# Reading a minibinder interface on arsenate reductase: what each swap does

The residue to know at this site is a histidine. It sits on a target helix beside valine, leucine and arginine, so a binder meets an aromatic ring, greasy side chains and a positive charge within one small patch. The target is arsenate reductase (ArsC), the enzyme that reduces arsenate to arsenite. Everything below about structure or binding is computer prediction; nothing has been measured at the bench.

Target, ArsC: MTQTERTAGFPGLLDPDLVLRRHVEDLSARFTGMVSPETVERMVFESYTALGRTAKVKAHLPVLTCRFATERLTALAQAKGALVKEAPEVLFICVQNAGRSQMAAAMVEHFSEGRVHVRSAGSMPADEVDPVVLEVLAARGMKVTDAFPKPLTDDVVQAADVVITMGCGDACPVYPGKRYLDWSVTDPAGQDPAAVDAIASDIETRVRGLLSELGA
Starting binder, 67 residues: QDEIEREVKEAAEFGKGDPEFLLELARDLIDQMKQAGFSAREIRRILRKYFKKQGSPEFEELIRRIR

Predicted starting complex, target first:
């Protein structure tokens, strides 16, 4: 059977609706008593729309949506006091969430071994993490499990204990009771692997200092 | 059909090195491709072609169970 009569007018080739609604159902059950099903549904579909604005490939958007919405719902529940934070929460923000903040987050994950929880976001997220950045991290033996650019949202800022900006200016909302830092780190975009590796070394020094301060 | 196969290839490449991501992606794609009218045999062929290098016992079981 050839199906050349795919539905016209939809830019994505596969209809995500069934899968997204299954994610809503699963997340609603997971967040019972913490977040209403109506809020879960809104978060999932809004997250899908937000990630879709920059995506080149749409086939994996439902998976990314589920992961992003899960992080946002977790952050929302933590901010409301419905879910206990088991570790200090650090948020890294750069412009594209494709280089600096991704490297910093990967290093916190690698060196803290679960003693610090980390998220990252971009004020103007790219469509993908910089392949040279991923290559440099891999050469350093660092796993990157959630390596996709994400927009900055209020829920993850509100859940954070430490917010670290890395060249995104005044894009981040400021909430009381949080530690705000700014790290002047060179943008790796367009740079060769050796230059990106030097940037990674700078970030590593800063991450190790941060983790020491946090007792990790 | 060639366009869908290209999207599947690109999505699998995006998740290269992340077996849990690829498993989640495969589950989503199975549902979506069934909805689009693909047969179980077509879905297995496409997924085996582009996910085989990343395959795990869980992935092979998932593929086998497509009805």
């Amino acid at each position: 059977m050839t199906q050349t009569e795919r539905t016209a007018g939809f830019p994505g080739l596969l209809d995500p609706d069934l899968v997204l609604r299954r994610h809503v159902e699963d997340l609603s059950a997971r967040f019972t008593g913490m977040v209403s099903p109506e809020t879960v549904e809104r978060m999932v579909f809004e997250s899908y729309t937000a990630l879709g604005r920059t995506a080149k490939v749409k086939a994996h958007l439902p998976v990314l949506t589920c992961r992003f919405a899960t992080e946002r719902l977790t952050a929302l529940a933590q901010a409301k006091g419905a879910l206990v934070k088991e570790a200090p929460e650090v948020l890294f923000i750069c412009v594209q969430n494709a280089g600096r903040s991704q490297m910093a987050a990967a290093m916190v994950e690698h060196f803290s071994e679960g003693r610090v929880h980390v998220r990252s976001a971009g004020s103007m997220p790219a469509d993908e993490v910089d392949p040279v950045v991923l290559e440099v991290l891999a050469a350093r033996g660092m796993k990157v499990t959630d390596a996709f650019p994400k927009p900055l949202t209020d829920d993850v800022v509100q859940a954070a204990d430490v917010v670290i900006t890395m060249g995104c200016g005044d894009a981040c909302p400021v909430y009381p009771g949080k530690r705000y830092l700014d790290w002047s780190v060179t943008d790796p975009a367009g740079q060769d692997p050796a230059a990106v590796d030097a940037i990674a070394s700078d970030i590593e020094t800063r991450v190790r200092g941060l983790l020491s301060e946090l007792g990790a | 059909q060639d366009e869908i196969e290209r999207e599947v290839k690109e999505a699998a490449e995006f998740g290269k090195g992340d077996p849990e991501f690829l498993l989640e992606l495969a589950r989503d794609l199975i549902d979506q491709m069934k909805q689009a009218g693909f047969s179980a045999r077509e879905i297995r062929r496409i997924l085996r072609k582009y996910f085989k290098k990343q395959g795990s016992p869980e992935f092979e079981e998932l593929i086998r169970r497509i009805r």

That histidine is the target's H60. In the starting design, A11, F14, F21 and L25 of the binder all rest against it. F21 and L25 also reach V63, while D18 and E24 form salt bridges with the target's R67. Further along binder helix 2, D31 pairs with the target's R22, and Q32 and M33 lie on L14. Binder helix 1 covers the loop side, with E3, I4 and E7 on L13 and E10 on V57.

Each candidate below is compared with the working design, meaning the best one so far.

## 1. E7Q/A11S

Both swaps are on helix 1, facing the target's loop and H60. Predicted binding strength for the E7Q/A11S variant is higher than for the starting design, so it becomes the working design. E7 only packs against L13; Q7 keeps that contact and adds a side-chain H-bond to the backbone of K58. A11 merely touches H60, whereas S11 also H-bonds to its side chain and backbone. F21 loses its contact with L64. A likely reason for the gain is that small polar groups suit this stretch of exposed backbone, though the two swaps aren't separated.

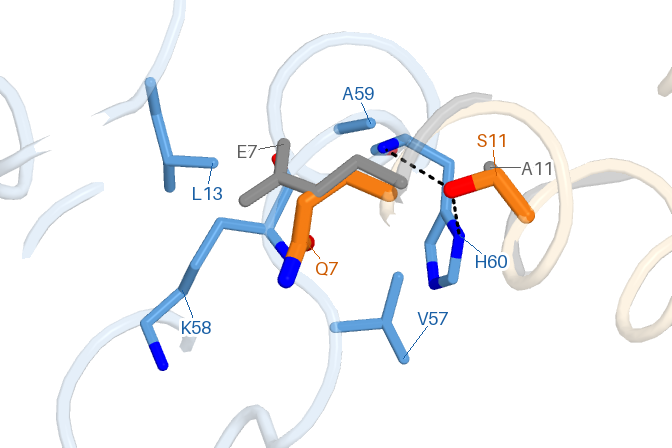
E7Q and A11S near target residues L13, V57, K58, A59 and H60, with old side chains gray, new ones orange and the target's residues blue. These views use one predicted model apiece and draw its polar contacts as dashes; only those that persist from model to model count as bonds in the text.

## 2. Q32M/M33L

These neighbors sit on helix 2, over the target's L14. What happens to predicted binding with Q32M/M33L is that it goes up, and the pair is carried forward. Q32 packs on L14 and V19; M32 lies on L14, D15, P16 and P62. L33 holds the same L14 contact that M33 had. Q7 loses its touch on L13. The simplest inference is that a flexible, nonpolar methionine suits this proline-and-leucine surface better than a polar glutamine, but L33 may contribute too.

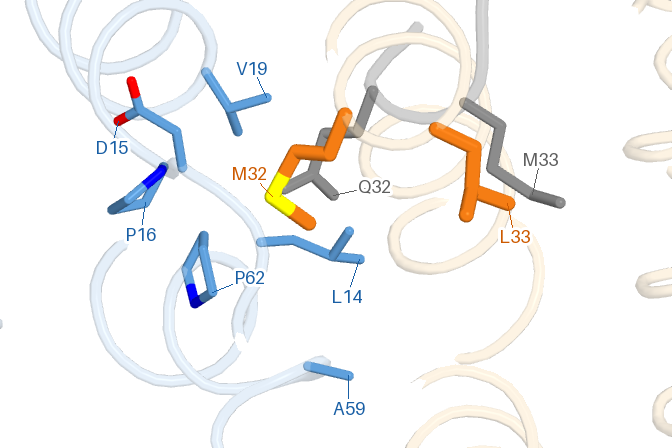
Q32M and M33L near target residues L14, D15, P16, V19, A59 and P62.

## 3. F14L/E24L/D28M/A36R

This candidate changes one helix 1 residue and three on helix 2. Status of F14L/E24L/D28M/A36R: predicted affinity is much diminished versus the working design, which stays. In that design F14 packs on H60 and L64, E24 touches V63 and pairs with R67, D28 packs on V19 and pairs with R22, and A36 makes only light contact. The model finds no trustworthy placement for the variant, so there are no new contacts to interpret. Removing two acids that face target arginines probably hurts, but four swaps came together and none can be singled out.

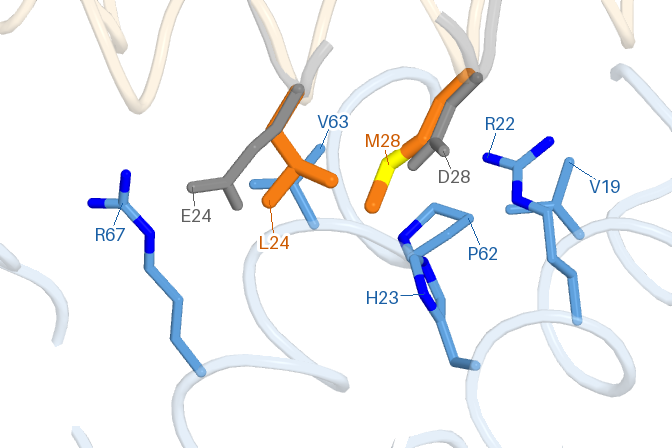
D28M and E24L, with the variant laid onto the earlier design's pose, near target residues V19, R22, H23, P62, V63 and R67.

## 4. F21H/L29F

Both positions are on helix 2. Computed for F21H/L29F: far weaker binding to the target, so the working design is unchanged. F21 is a hub, packing on H60, V63, L64 and R67, while L29 only grazes L14 and A59. The variant's pose can't be relied on. Histidine is smaller and more polar than phenylalanine, which may suit this greasy pocket poorly, but L29F could also be at fault.

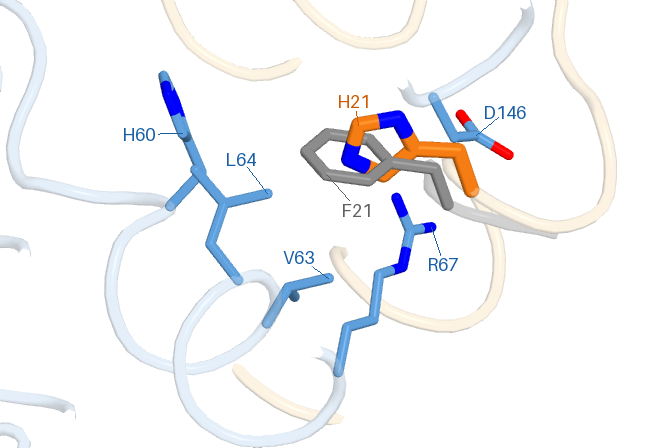
F21H near target residues H60, V63, L64, R67 and D146.

## 5. F21H/L33G

F21H returns, now paired with a glycine in place of the leucine that packs on L14. Owing to F21H/L33G, the complex is predicted to weaken greatly, and the working design holds. Again the model commits to no pose. Glycine has no side chain to cover L14, and F21H gives up the phenylalanine's bulk; either loss could matter. F21H has now appeared with two different partners and the same poor forecast, which raises suspicion without proving the case.

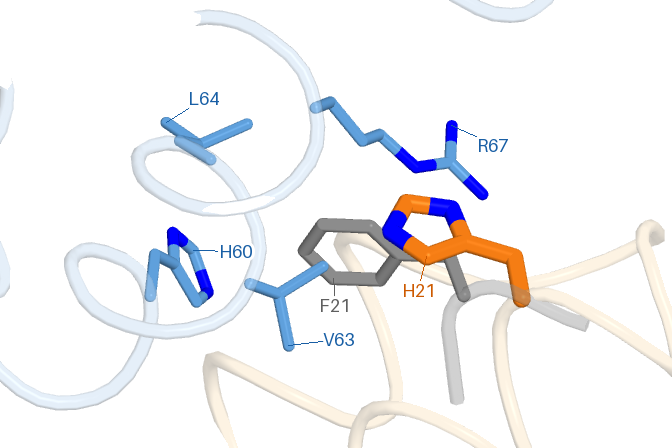
F21H near target residues H60, V63, L64 and R67.

## 6. Q1E/E42P

These swaps lie at the edge: Q1 in the N-terminal loop, E42 on helix 3. The Q1E/E42P variant's predicted grip on the target is no tighter or looser than before, so the working design stays. Q1 just brushes the target's R6, and E42 forms a salt bridge with it. Neither E1 nor P42 keeps a lasting contact. The R6 salt bridge is probably peripheral, adding little to the computed binding.

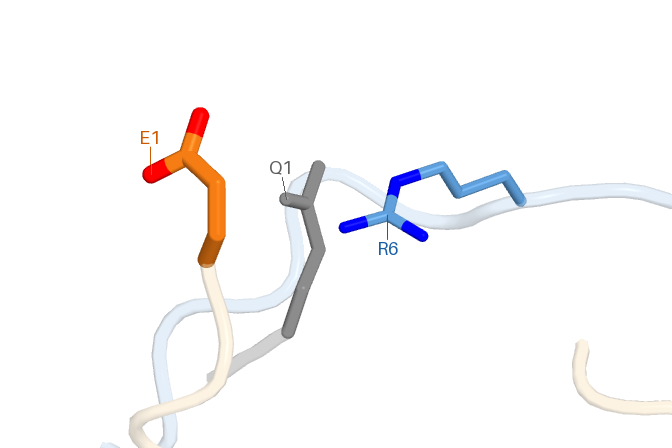
Q1E near target residue R6, with the old binder laid onto the new pose.

## 7. A36H/E42D

A36 is near the end of helix 2, and E42 is again the partner of R6. Predicted binding strength for the A36H/E42D variant is level with the working design, which is kept. H36 packs on L14, where A36 had only light contact with R6, A8 and L14. D42 keeps the acid but not the salt bridge, perhaps because its side chain is shorter. As with E42P, losing that link has no visible cost here.

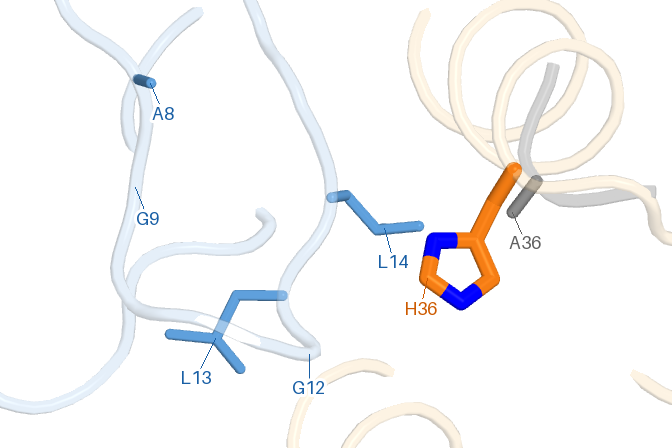
A36H near target residues A8, G9, G12, L13 and L14.

## 8. E10H/D31E

E10 sits on helix 1 against V57, and D31 on helix 2 pairs with R22. What happens to predicted binding with E10H/D31E is that it stays put, and so does the working design. H10 still packs on V57. E31 gives up the R22 salt bridge and lies on L18 and V19 instead. The longer side chain's new packing may offset the lost charge pairing.

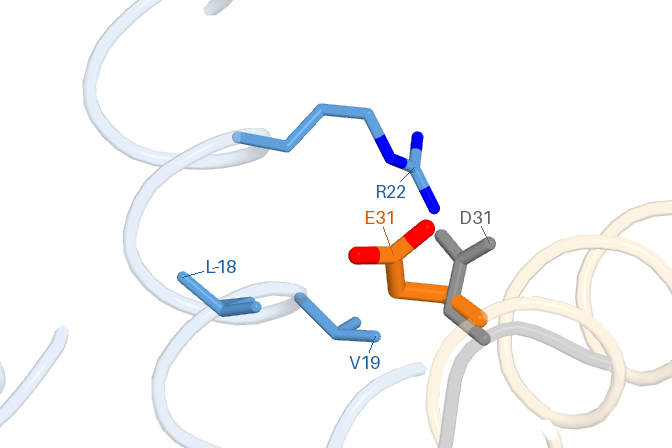
D31E near target residues L18, V19 and R22.

## 9. K9R/A12V/Q54F/G55K

Two swaps are on helix 1 and two in the loop around residues 54 and 55. Status of K9R/A12V/Q54F/G55K: predicted affinity is improved over the working design, and all four are carried forward. None of these positions has a steady target contact before or after, so the contacts don't explain the gain. An effect on the binder's own fold is possible, but that is a guess, and no single swap can be credited.

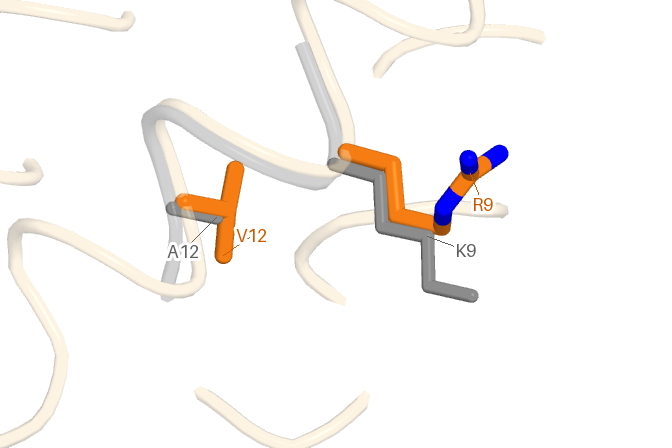
K9R and A12V, with no target residue close enough to be drawn.

## 10. S11R/M32F

Both swaps land on residues brought in earlier. Computed for S11R/M32F: far weaker binding to the target, so the working design remains. S11 packs on H60 and H-bonds to its side chain and backbone; M32 packs on L14, D15, P16, V19 and P62. No dependable pose emerges for the variant. Arginine is much larger than serine and may not fit so close to H60, though the rigid ring of F32 could equally be the problem.

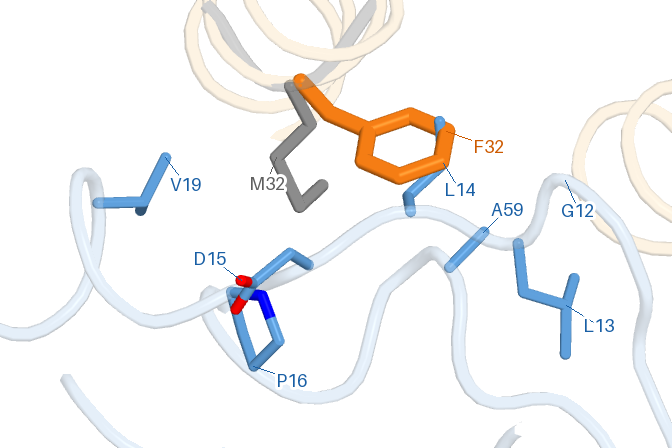
M32F, with the variant laid onto the earlier design's pose, near target residues G12, L13, L14, D15, P16, V19 and A59.

## 11. D18S/D31E

D18 is in the loop between helices 1 and 2, paired with R67. D31E is back with a new partner. Owing to D18S/D31E, the complex is predicted to stay as strong as before, and the working design is kept. S18 drops the salt bridge but packs on and H-bonds to the target's D146. E31 keeps its pairing with R22 this time and adds L18 and V19. The new contacts plausibly balance the lost charge pair, and E24 can still answer R67.

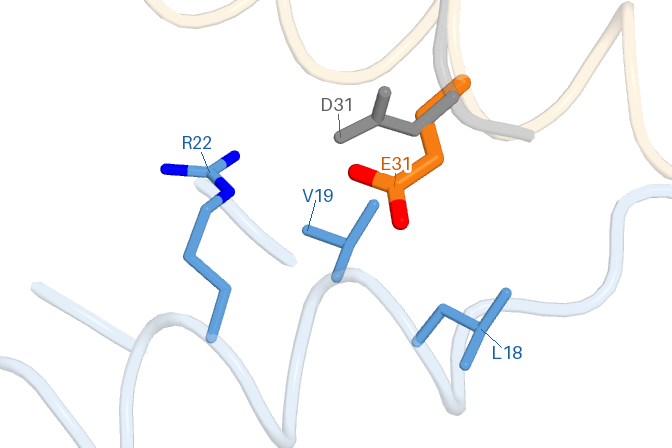
D31E near target residues L18, V19 and R22.

## 12. E3N/F14Y/F21N/D28N

Two swaps are on helix 1 and two on helix 2. The E3N/F14Y/F21N/D28N variant's predicted grip on the target is far looser than before, so the working design stands. Y14 keeps H60 and L64, and adds V57 and an H-bond to the backbone of D127. N28 keeps V19 and gains an H-bond to R22. N3, like E3, scarcely makes contact. N21, however, holds only V63 and an H-bond to R67, losing the packing on H60. Q7 also shifts its H-bonds from K58 and A59 to G12 and L14. Loss of the aromatic bulk at 21 is the likeliest culprit, but the swaps aren't isolated.

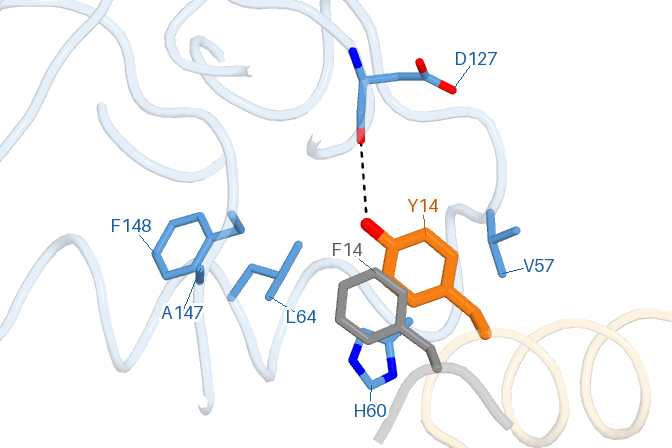
F14Y near target residues V57, H60, L64, D127, A147 and F148.

## 13. Q7M/F14R

Both swaps are on helix 1. Predicted binding strength for the Q7M/F14R variant is lower than for the working design, which is retained. Q7 packs on V57 and H-bonds to the backbone of K58 and A59; M7 packs on K58 and A59 but has no H-bonds. R14 still touches H60 and H-bonds to the backbone of A147, yet leaves L64. Losing the polar links at 7 and putting a charge in a greasy spot at 14 are both plausible causes.

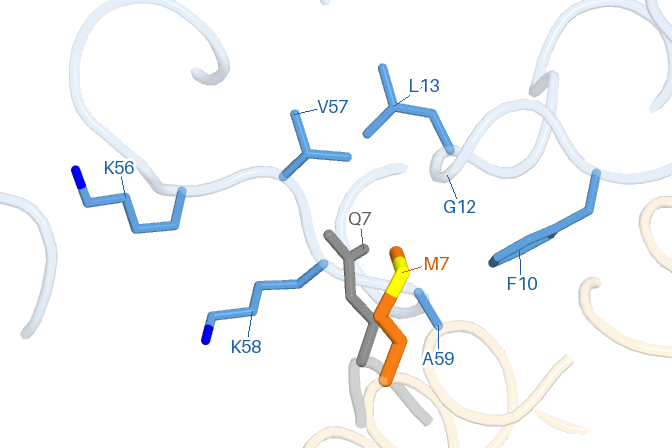
Q7M near target residues F10, G12, L13, K56, V57, K58 and A59.

## 14. Q7N/S11Y

The two polar positions of helix 1 change together. What happens to predicted binding with Q7N/S11Y is that it drops sharply, leaving the working design in place. Q7 and S11 supply the H-bonds to K58, A59 and H60, and the model offers no credible pose in which to look for replacements. Tyrosine is far bulkier than serine, so crowding near H60 is a fair inference, as it was for S11R. Asparagine's shorter reach could also contribute.

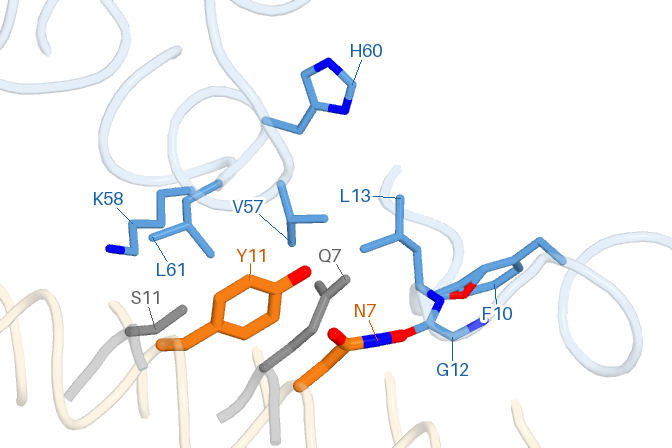
S11Y and Q7N near target residues F10, G12, L13, V57, K58, H60 and L61.

## 15. Q7N/F14L/D28E/A36L

Q7N and F14L both reappear, joined by two helix 2 swaps. Status of Q7N/F14L/D28E/A36L: predicted affinity is heavily diminished versus the working design, which is unchanged. The positions at stake are Q7 on the loop backbone, F14 on H60 and L64, D28 on V19, and A36 barely at L14. Once more the pose is unreliable. Asparagine may be too short to do glutamine's job at 7, but four simultaneous swaps leave the cause open.

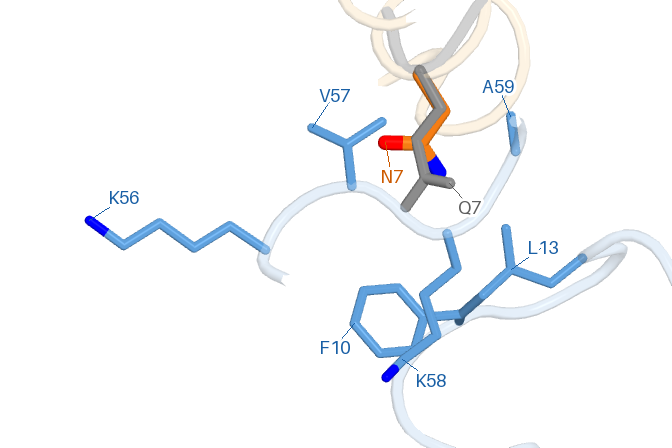
Q7N, with the variant laid onto the earlier design's pose, near target residues F10, L13, K56, V57, K58 and A59.

## 16. F14V/Q35V

F14 is on helix 1, and Q35 is on helix 2 with slight contact to D15 and L18. Computed for F14V/Q35V: essentially unaltered binding to the target, so the working design stays. V14 still packs on H60 but no longer reaches L64, and V35 touches the same two residues as before. D31 gains L18 while M32 loses V19. Valine is smaller but still nonpolar, which may be enough beside H60.

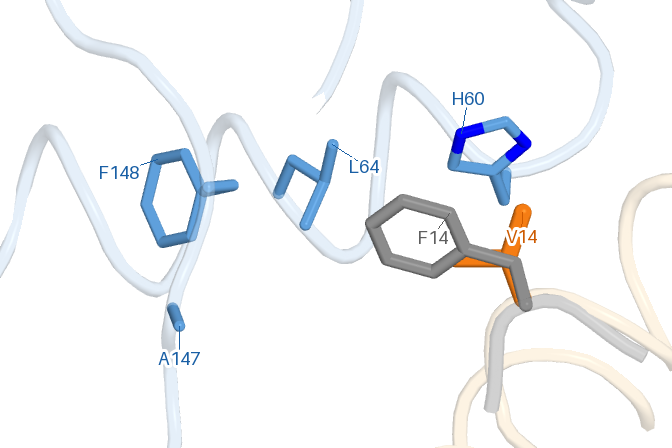
F14V near target residues H60, L64, A147 and F148.

## The design that comes out ahead

The overall best is the working design set by candidate 9. It carries E7Q, K9R, A11S, A12V, Q32M, M33L, Q54F and G55K, and its predicted binding is far better than the starting design's.

Final binder: QDEIERQVRESVEFGKGDPEFLLELARDLIDMLKQAGFSAREIRRILRKYFKKFKSPEFEELIRRIR

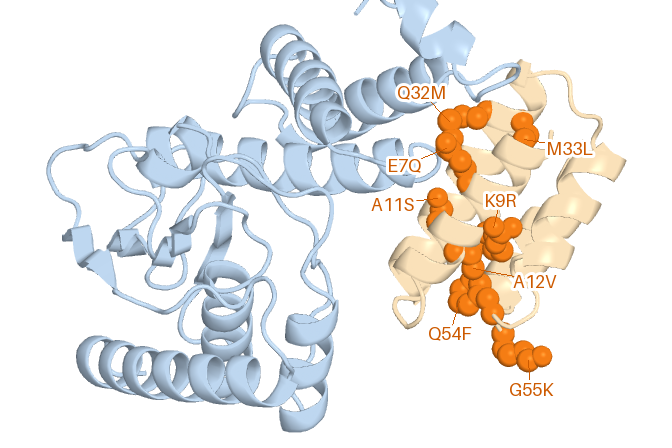
The whole final complex, with the target pale blue, the binder pale orange, and the side chains that differ from the start as orange spheres.

## What this target wants from a binder

The predictions favor a nonpolar core around H60, V63 and L64. Position 21 looks best as phenylalanine: histidine and asparagine appear only in much weaker candidates, though always with other swaps. L25 packs here too but is never tested. Position 14 is harder to read. Valine is tolerated and arginine comes with a loss, yet leucine appears only in two poor multi-swap candidates, so size alone doesn't settle it.

Toward the loop, the predictions favor a glutamine at 7 and a small serine at 11, both H-bonding to the target. Avoid asparagine or methionine at 7 and bulky arginine or tyrosine at 11, with the caution that none was tried alone. Over L14 and the prolines, methionine at 32 and leucine at 33 do well; phenylalanine at 32 and glycine at 33 appear only in failing mixtures.

Acids suit the arginines. E24 faces R67 and D31 faces R22, where glutamate also serves. D18 can apparently become serine without loss, at least alongside D31E, and the E42 link to R6 looks dispensable. Finally, the gain from swaps away from the interface is a reminder that target contacts don't explain everything.